# Reading a minibinder interface on ATP synthase subunit delta

A histidine sits in a loop of ATP synthase subunit delta from Brevibacillus brevis, next to an isoleucine and just along from a second histidine. That loop and the helices flanking it formed the site for a 65-residue minibinder with three helices.

Target sequence: MSSAVGKRYARALFEVASERSKIDQVEADLGAIVEAVEGNEDLKKIMLHPHIAADAKATLADELFKSHVGEEAFNFLNVLIENGREVDLVDIYRSFVQLANEARGFADAIVTSAKPLSTEEQNELAEKFGQTLNKKLRMTAVVDPAILGGVIIKIGDRLYDGSLKTKLETFAQKA

Starting binder: MTLEEFLQSKAFTESLKKLLKEAHAIAEEQSKGMSPGEKRMKKIKMKVRAAKEYLEAVEEAFAAQ

Co-folded model of the target and the binder:
Amino acid sequence: MSSAVGKRYARALFEVASERSKIDQVEADLGAIVEAVEGNEDLKKIMLHPHIAADAKATLADELFKSHVGEEAFNFLNVLIENGREVDLVDIYRSFVQLANEARGFADAIVTSAKPLSTEEQNELAEKFGQTLNKKLRMTAVVDPAILGGVIIKIGDRLYDGSLKTKLETFAQKA
Amino acid sequence: MTLEEFLQSKAFTESLKKLLKEAHAIAEEQSKGMSPGEKRMKKIKMKVRAAKEYLEAVEEAFAAQ
Repeated sequence: MSSAVGKRYARALFEVASERSKIDQVEADLGAIVEAVEGNEDLKKIMLHPHIAADAKATLADELFKSHVGEEAFNFLNVLIENGREVDLVDIYRSFVQLANEARGFADAIVTSAKPLSTEEQNELAEKFGQTLNKKLRMTAVVDPAILGGVIIKIGDRLYDGSLKTKLETFAQKA
Repeated sequence: MTLEEFLQSKAFTESLKKLLKEAHAIAEEQSKGMSPGEKRMKKIKMKVRAAKEYLEAVEEAFAAQ
């Protein structure tokens, strides 16, 4: 779940990317920055250091990314650094991807089940929920025996809980 | 001057800038013959390592006072 600040930054970048017809490019560029930072612990420590000045962090970002990403993603990174929001980079990226998927008519979905779902079962769920939501679902399956049965489906920030565990808990509260 | 004050200073930023340019030049020389992707990764790793080592040296210098 992303923070309210992260959602506002992501919306602002998304609006610029959409206006310039560069949603795919900005998503790829921001993803490359996130991958570099998350894949290198030393870079992460420097970029997130509480006492290193914003202009030093910007100097490092310029040297690492300016020639490898488009101006929209690069300028946005510098805005985050200036405002001390670089700590929110991953959450902002996640929110941007969600906005981009919505614009494309896609939705990422996580299906949790008590037992492994067959490929056919996953496809049926993706088709049913996709038709209901008028979107193409990109499903990831997770197994969690603690739900006892049924499925829990998370699509973006929404949760559809059809688990046996929840149905039993709901029934017990009524008793 | 405290460590925090130095890390916020222009002196720190200018030293970092010079060090990153030096690391870039060394990485360019050492990456001759590599694929474009390998060159990019080498340059990132060397620049980040240089910055990390400088930060550690600064931290050690202030701890010795």

All structures and binding effects here were computed, and confirming them would take experiments. Each variant was made from the best design so far, called the reference, and compared with it. Mutations are always in the binder, and target residues are identified as such.

## 1. Q8->I

With Q8->I, predicted affinity fell steeply. Q8, in helix 1, had only grazed target H51 and A53, yet the variant could not be placed reliably on the target. Isoleucine branches close to the backbone and may have fitted this spot poorly. The starting design remained the reference.

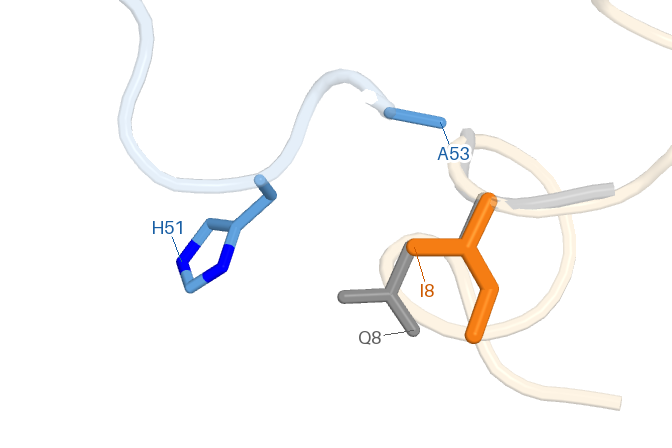
Q8->I beside target H51 and A53, with the old side chain in gray, the new one in orange and target residues in blue. Dashes in these pictures mark polar contacts in a single prediction; the description keeps to bonds found in a majority of the models.

## 2. R40->M + L55->F

Given R40->M + L55->F, the variant was expected to fall short of the reference in binding. Both positions lie in helix 3. M40 lay against target H68 as arginine had, while F55 kept leucine's contact with target I52 and added target H49. Q8 also gained a hydrogen bond to the backbone of target H51. These added contacts did not explain the decline, and neither mutation could be blamed alone.

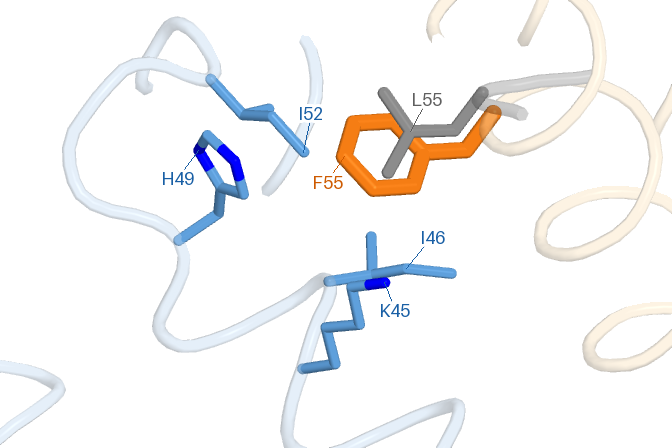
L55->F with target K45, I46, H49 and I52.

## 3. E4->Y + H24->K

The E4->Y + H24->K variant was dropped, as it was predicted to bind worse. Tyrosine rested on target H51 just as glutamate had, and position 24, in helix 2, only brushed target E63 with either side chain. Q8 again gained a hydrogen bond to the backbone of target H51. The contacts offered no clear cause.

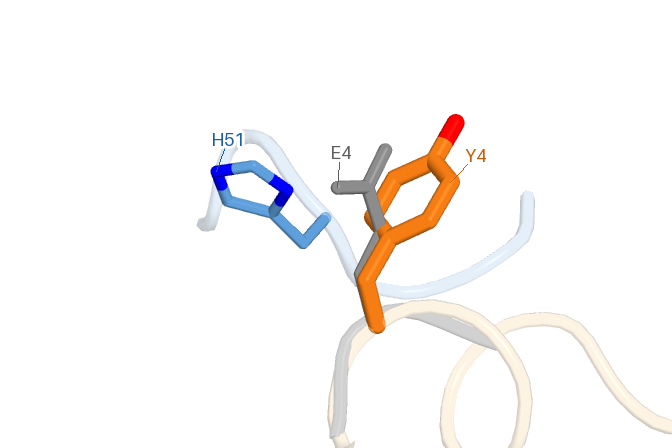
E4->Y beside target H51.

## 4. L20->G + L55->V

Modelled engagement of the target by the L20->G + L55->V variant waned sharply. L20, in helix 2, had sat against target T59, L60 and E63, and L55 against target I52. The variant gave no dependable bound arrangement. Both mutations removed nonpolar surface, and glycine also tends to loosen helices, so either could have contributed.

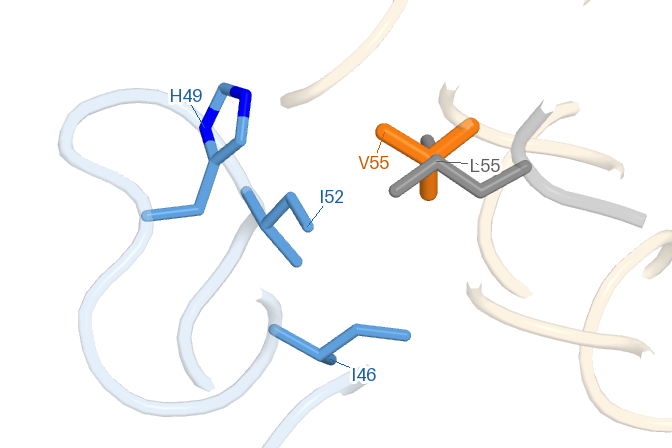
L55->V with target I46, H49 and I52.

## 5. Q8->N

Judged against the reference, the Q8->N variant's predicted hold was looser. Asparagine keeps glutamine's amide on a shorter stalk, and it skimmed target H51 and A53 in the same way. The contacts left the loss unexplained, though asparagine's weaker preference for helices may have mattered.

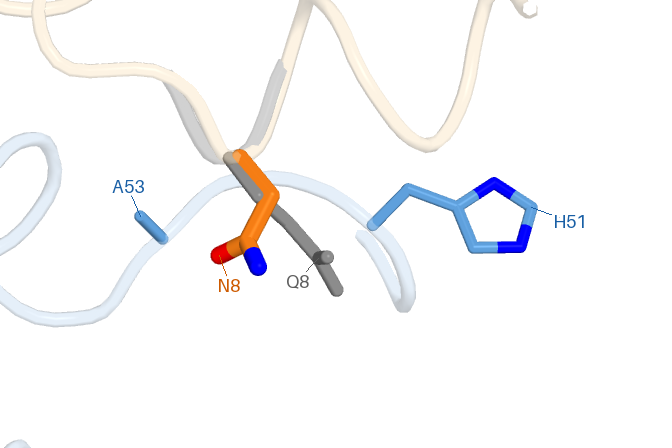
Q8->N beside target H51 and A53.

## 6. L55->K

After L55->K, the interface was predicted to be far less stable. Leucine had covered target I52, and with lysine no convincing complex emerged. This single mutation suggested that a charge was poorly tolerated against the target's nonpolar isoleucine.

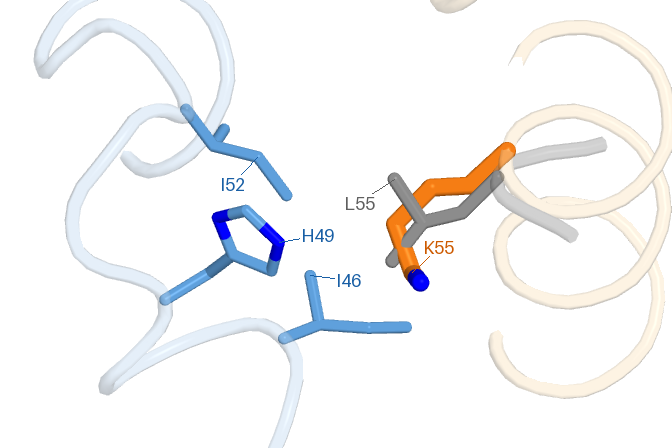
L55->K with target I46, H49 and I52.

## 7. L7->F + V48->R

With L7->F + V48->R, computed affinity plunged. L7 had nestled against target H51 and I52, its backbone hydrogen-bonded to that of target A53. V48, in helix 3, had met target D42, L43 and L64. The variant's placement was too uncertain to assign new contacts. Either larger side chain may have crowded its site, and arginine also brought a charge to a position facing leucines.

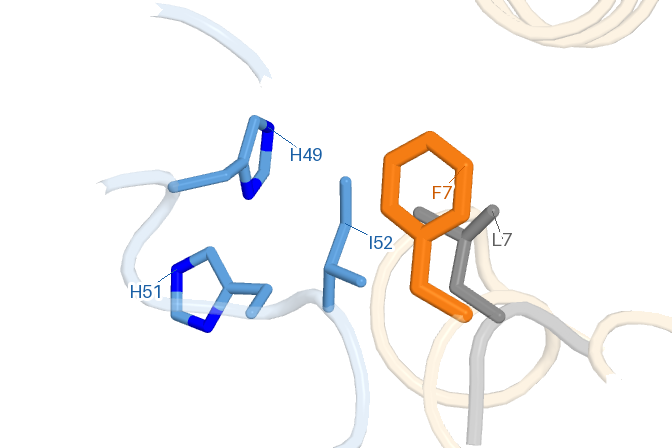
L7->F with target H49, H51 and I52.

## 8. I44->F

Given I44->F, the variant was expected to surpass the reference in binding. From helix 3, isoleucine had reached only target L64, whereas phenylalanine spread across target A36, N40, L43 and L64. Nearby, R40 gained a hydrogen bond to target H68. The flat ring probably covered a largely nonpolar patch that isoleucine had left open. This variant became the reference.

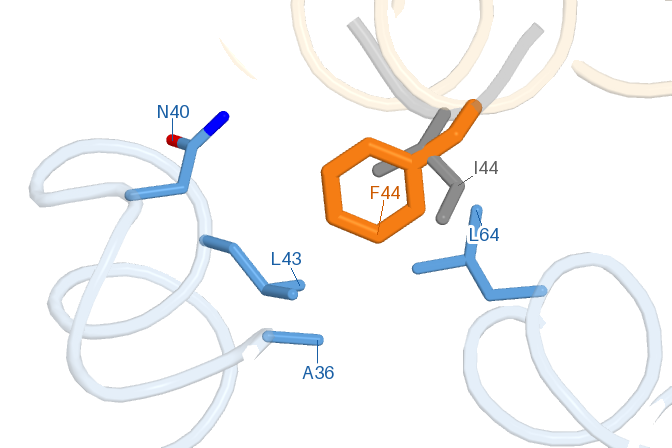
I44->F with target A36, N40, L43 and L64.

## 9. Q8->V

The Q8->V variant was discarded, with much worse predicted binding. Valine made the same glancing contact with target H51 and A53 as glutamine, so contacts alone gave no answer. Valine and isoleucine are both nonpolar and branched near the backbone, and both cost more than asparagine. That pattern hinted at a preference for a polar, helix-friendly side chain.

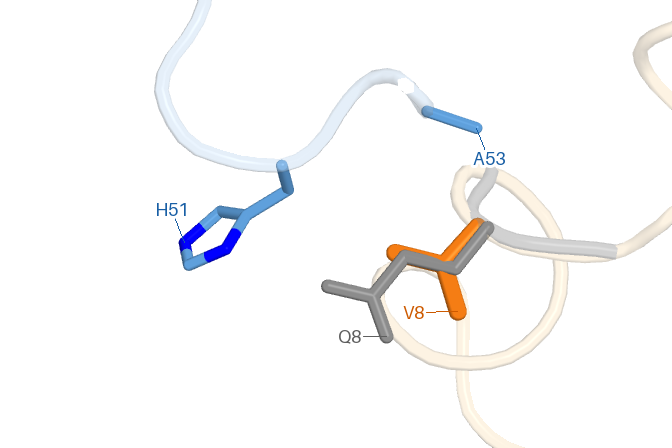
Q8->V beside target H51 and A53.

## 10. F44->W

Predicted engagement by the F44->W variant weakened. Tryptophan still lay on target A36, L43 and L64, but contact with target N40 went, as did the hydrogen bond from R40 to target H68. The patch seemed to have a preferred size, with isoleucine too small and tryptophan too bulky.

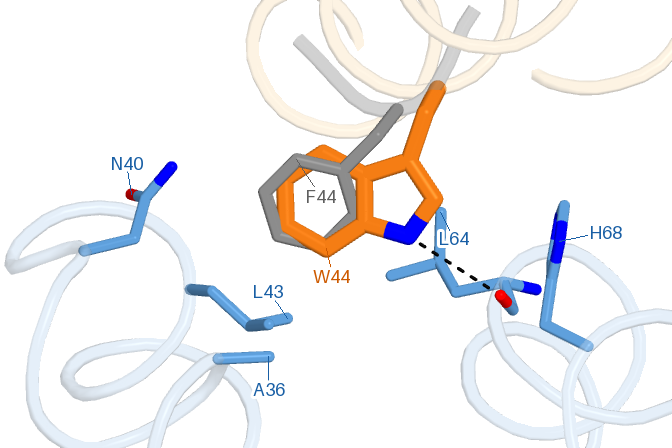
F44->W with target A36, N40, L43, L64 and H68.

## 11. L20->M

Compared with the reference, the L20->M variant had a looser modelled grip. Methionine kept target L60 and E63 but traded target T59 for target L64. K47 lost its salt bridge to target E63, while E59 gained one to target K45 and Q8 hydrogen-bonded to the backbone of target H51. Compact leucine may have filled this space better than flexible methionine.

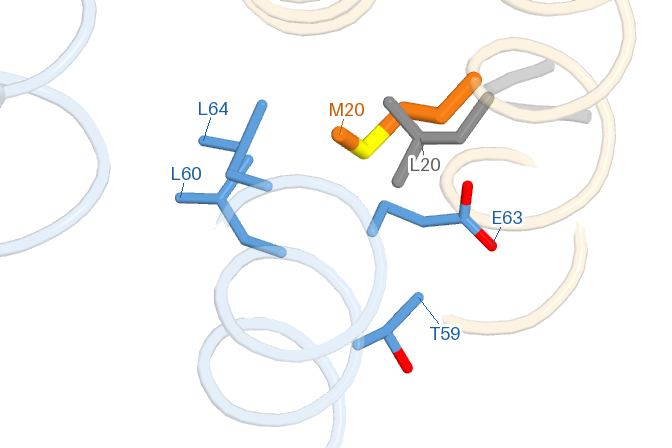
L20->M with target T59, L60, E63 and L64.

## 12. K17->L + E56->L

After K17->L + E56->L, the interface was predicted to be more stable. In helix 2, L17 kept lysine's contact with target T59 and added target E63. Position 56, in helix 3, had no lasting contact with the target before or after. The gain came although L20 left target T59 and K47 lost its salt bridge to target E63. Better packing at 17 or a change within the binder at 56 could have been responsible, and both mutations entered the new reference.

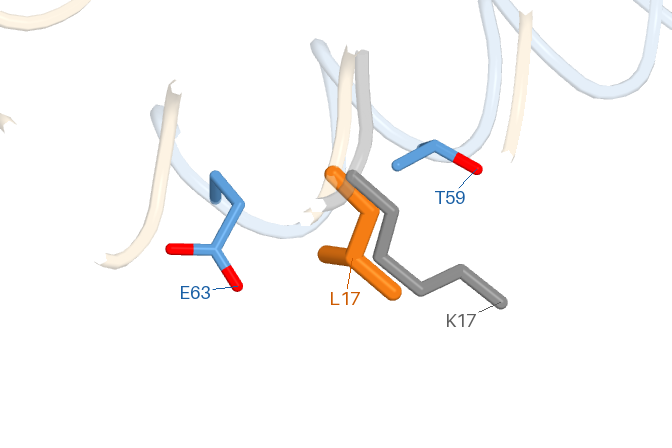
K17->L beside target T59 and E63.

## 13. A51->Y

With A51->Y, predicted affinity dropped a long way. Alanine, in helix 3, had scarcely reached target I46 and L60. Tyrosine pressed on both and hydrogen-bonded to the backbone of target A56. L20 regained target T59 and K47 its salt bridge, but L16 lost target A56 and L17 lost target E63. The ring may have acted as a wedge, shifting helix 2 on the target.

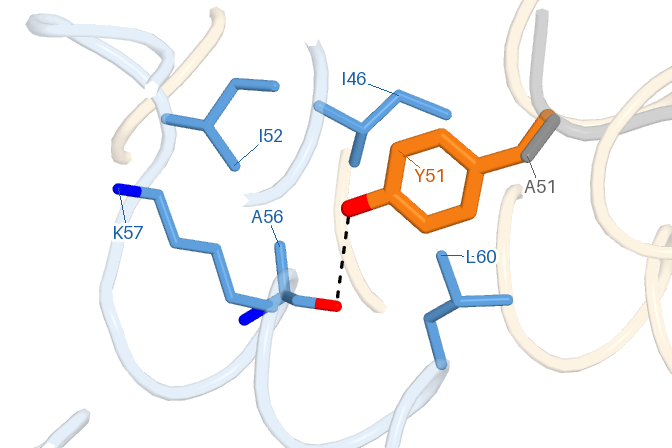
A51->Y with target I46, I52, A56, K57 and L60.

## 14. L20->M + K52->H

Given L20->M + K52->H, the variant was expected to trail the reference in binding. M20 added target L64 to leucine's contacts. In helix 3, H52 replaced lysine's salt bridge to target D42 with a hydrogen bond and also met target K45 and I46. Salt bridges formed from K47 to target E63 and from R49 to target D42, and L55 reached target H49.

However, L7 lost its backbone hydrogen bond to target A53, and T13 lost both its hydrogen bond and its packing with target D55. Those losses may have outweighed the gains. Since L20->M had already fared worse alone, the histidine's own effect stayed unclear.

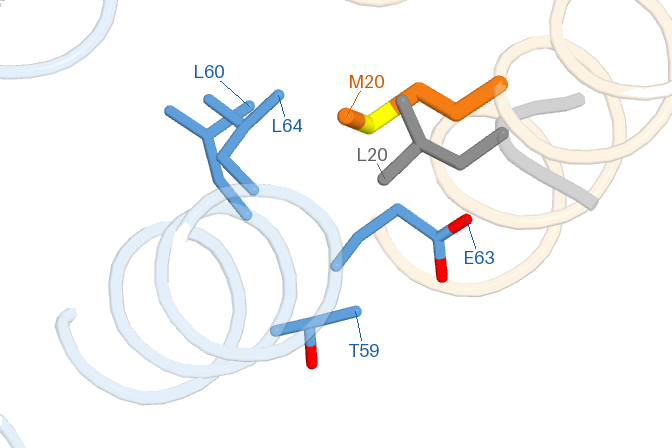
L20->M among target T59, L60, E63 and L64.

## 15. F44->E + L55->H

The F44->E + L55->H variant was set aside, as it was computed to bind far worse. Glutamate kept target L64 but gave up target A36 and L43, while histidine stayed on target I52. R40 lost its hydrogen bond to target H68, though K47 regained its salt bridge to target E63. Both mutations put polar groups against nonpolar surface, a likely source of the penalty.

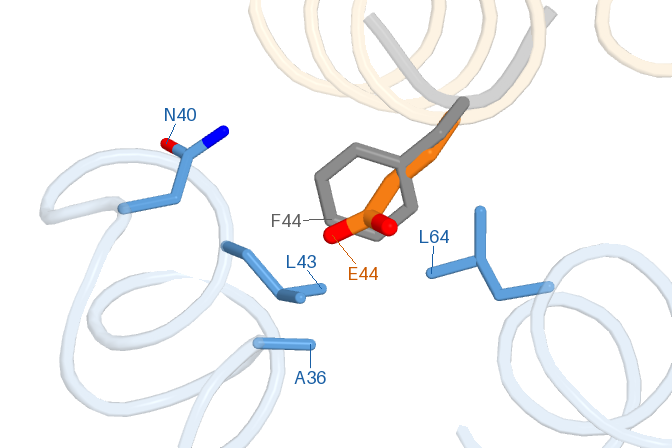
F44->E with target A36, N40, L43 and L64.

## 16. E53->N

Modelled engagement by the E53->N variant strengthened. Neither side chain at this helix 3 position touched the target consistently, so contacts did not account for the gain. Removing a negative charge might have eased longer-range repulsion from acidic target residues such as D42. The variant became the reference.

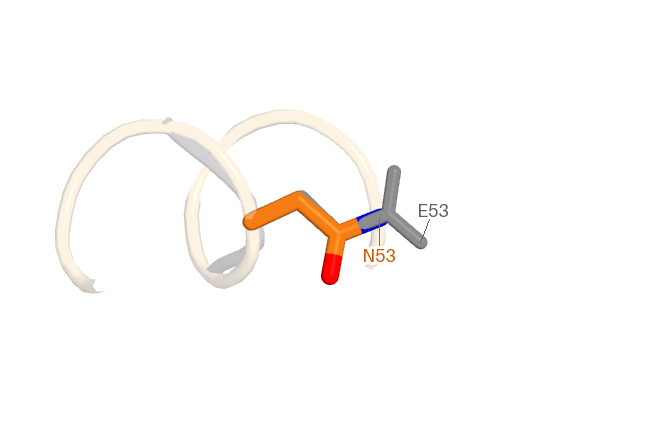
E53->N, with no target residue near enough to be drawn.

## 17. K21->F + A51->L

Against the reference, the K21->F + A51->L variant's predicted hold was far looser. K21, in helix 2, had formed a salt bridge with target E63, whereas phenylalanine found no regular partner. L51 leaned on target I46 and L60, which alanine had only grazed. L16 gained target T59, L55 gained target I46 and K47 bridged to target E63, but L17 lost target E63 and V48 lost target L64. Crowding at 51 would match the tyrosine result, although its effect could not be separated from the loss of K21.

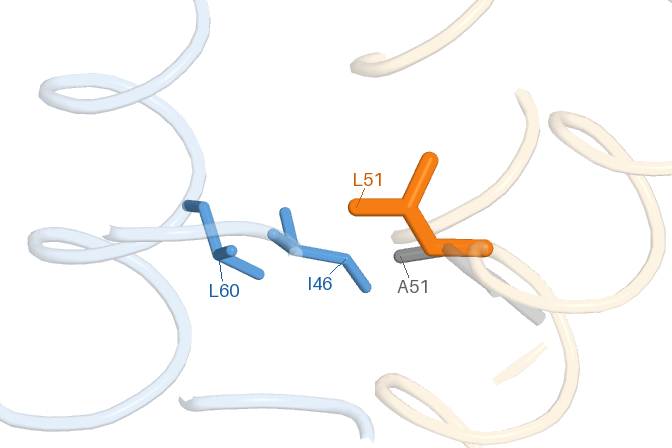
A51->L beside target I46 and L60.

## 18. P36->K

After P36->K, the interface was predicted to be about as stable as before. Neither proline nor lysine, near the start of helix 3, kept up any contact with the target, which fitted the neutral result. The reference retained proline.

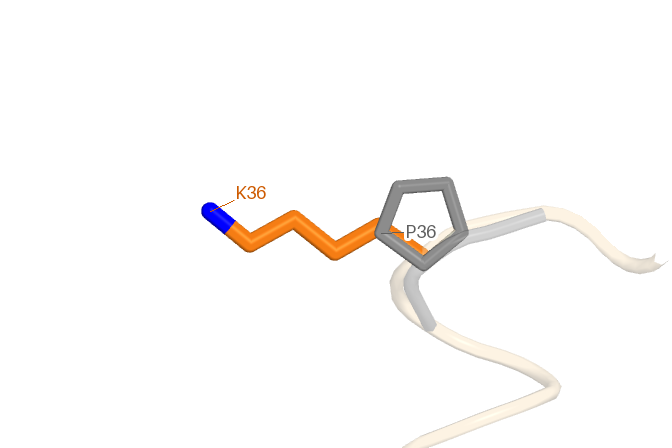
P36->K, with no target residue close enough to be shown.

## What this target wants from a binder

The best design was variant 16, which carried K17->L + I44->F + E53->N + E56->L. It was predicted to bind far better than the start, and its interface was modelled with confidence.

Final binder: MTLEEFLQSKAFTESLLKLLKEAHAIAEEQSKGMSPGEKRMKKFKMKVRAAKNYLLAVEEAFAAQ

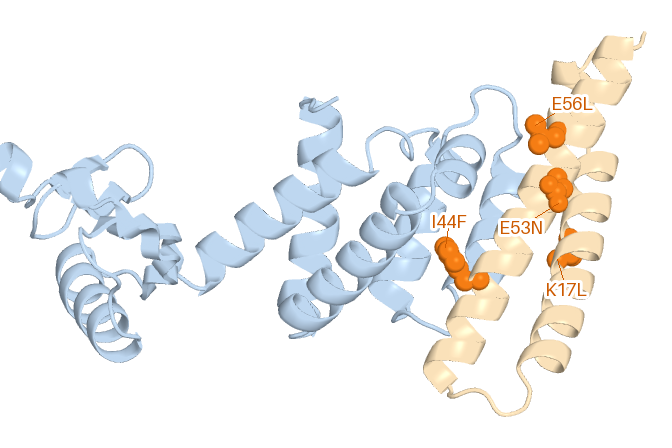
The whole final complex, with the target in pale blue, the binder in pale orange and side chains that differ from the start as orange spheres.

The predictions favored nonpolar side chains of closely matched size at the heart of the interface. The clearest case was phenylalanine at 44, over target A36, L43 and L64. Leucine did best at 20, against target L60 and E63, and at 55, against target I52. L7, F12, L16, L17 and V48 completed the nonpolar face, though none was tested alone. At 51, alanine was favored over the bulkier options tried.

Around that face, the best model kept polar links: T13 to target D55, K21 to target E63, R40 to target H68, and K47 to the backbone of target E63. The backbone of L7 paired with that of target A53, while E4 lay on target H51 and K52 on target D42. Glutamine was preferred at 8 despite its modest contact, and asparagine beat glutamate at 53, away from the interface.

The predictions argued against charged or polar groups on the nonpolar patches, valine or isoleucine at 8, tryptophan at 44 and bulk at 51. Extra contacts were an unreliable guide, because several variants that gained them were still predicted to bind worse.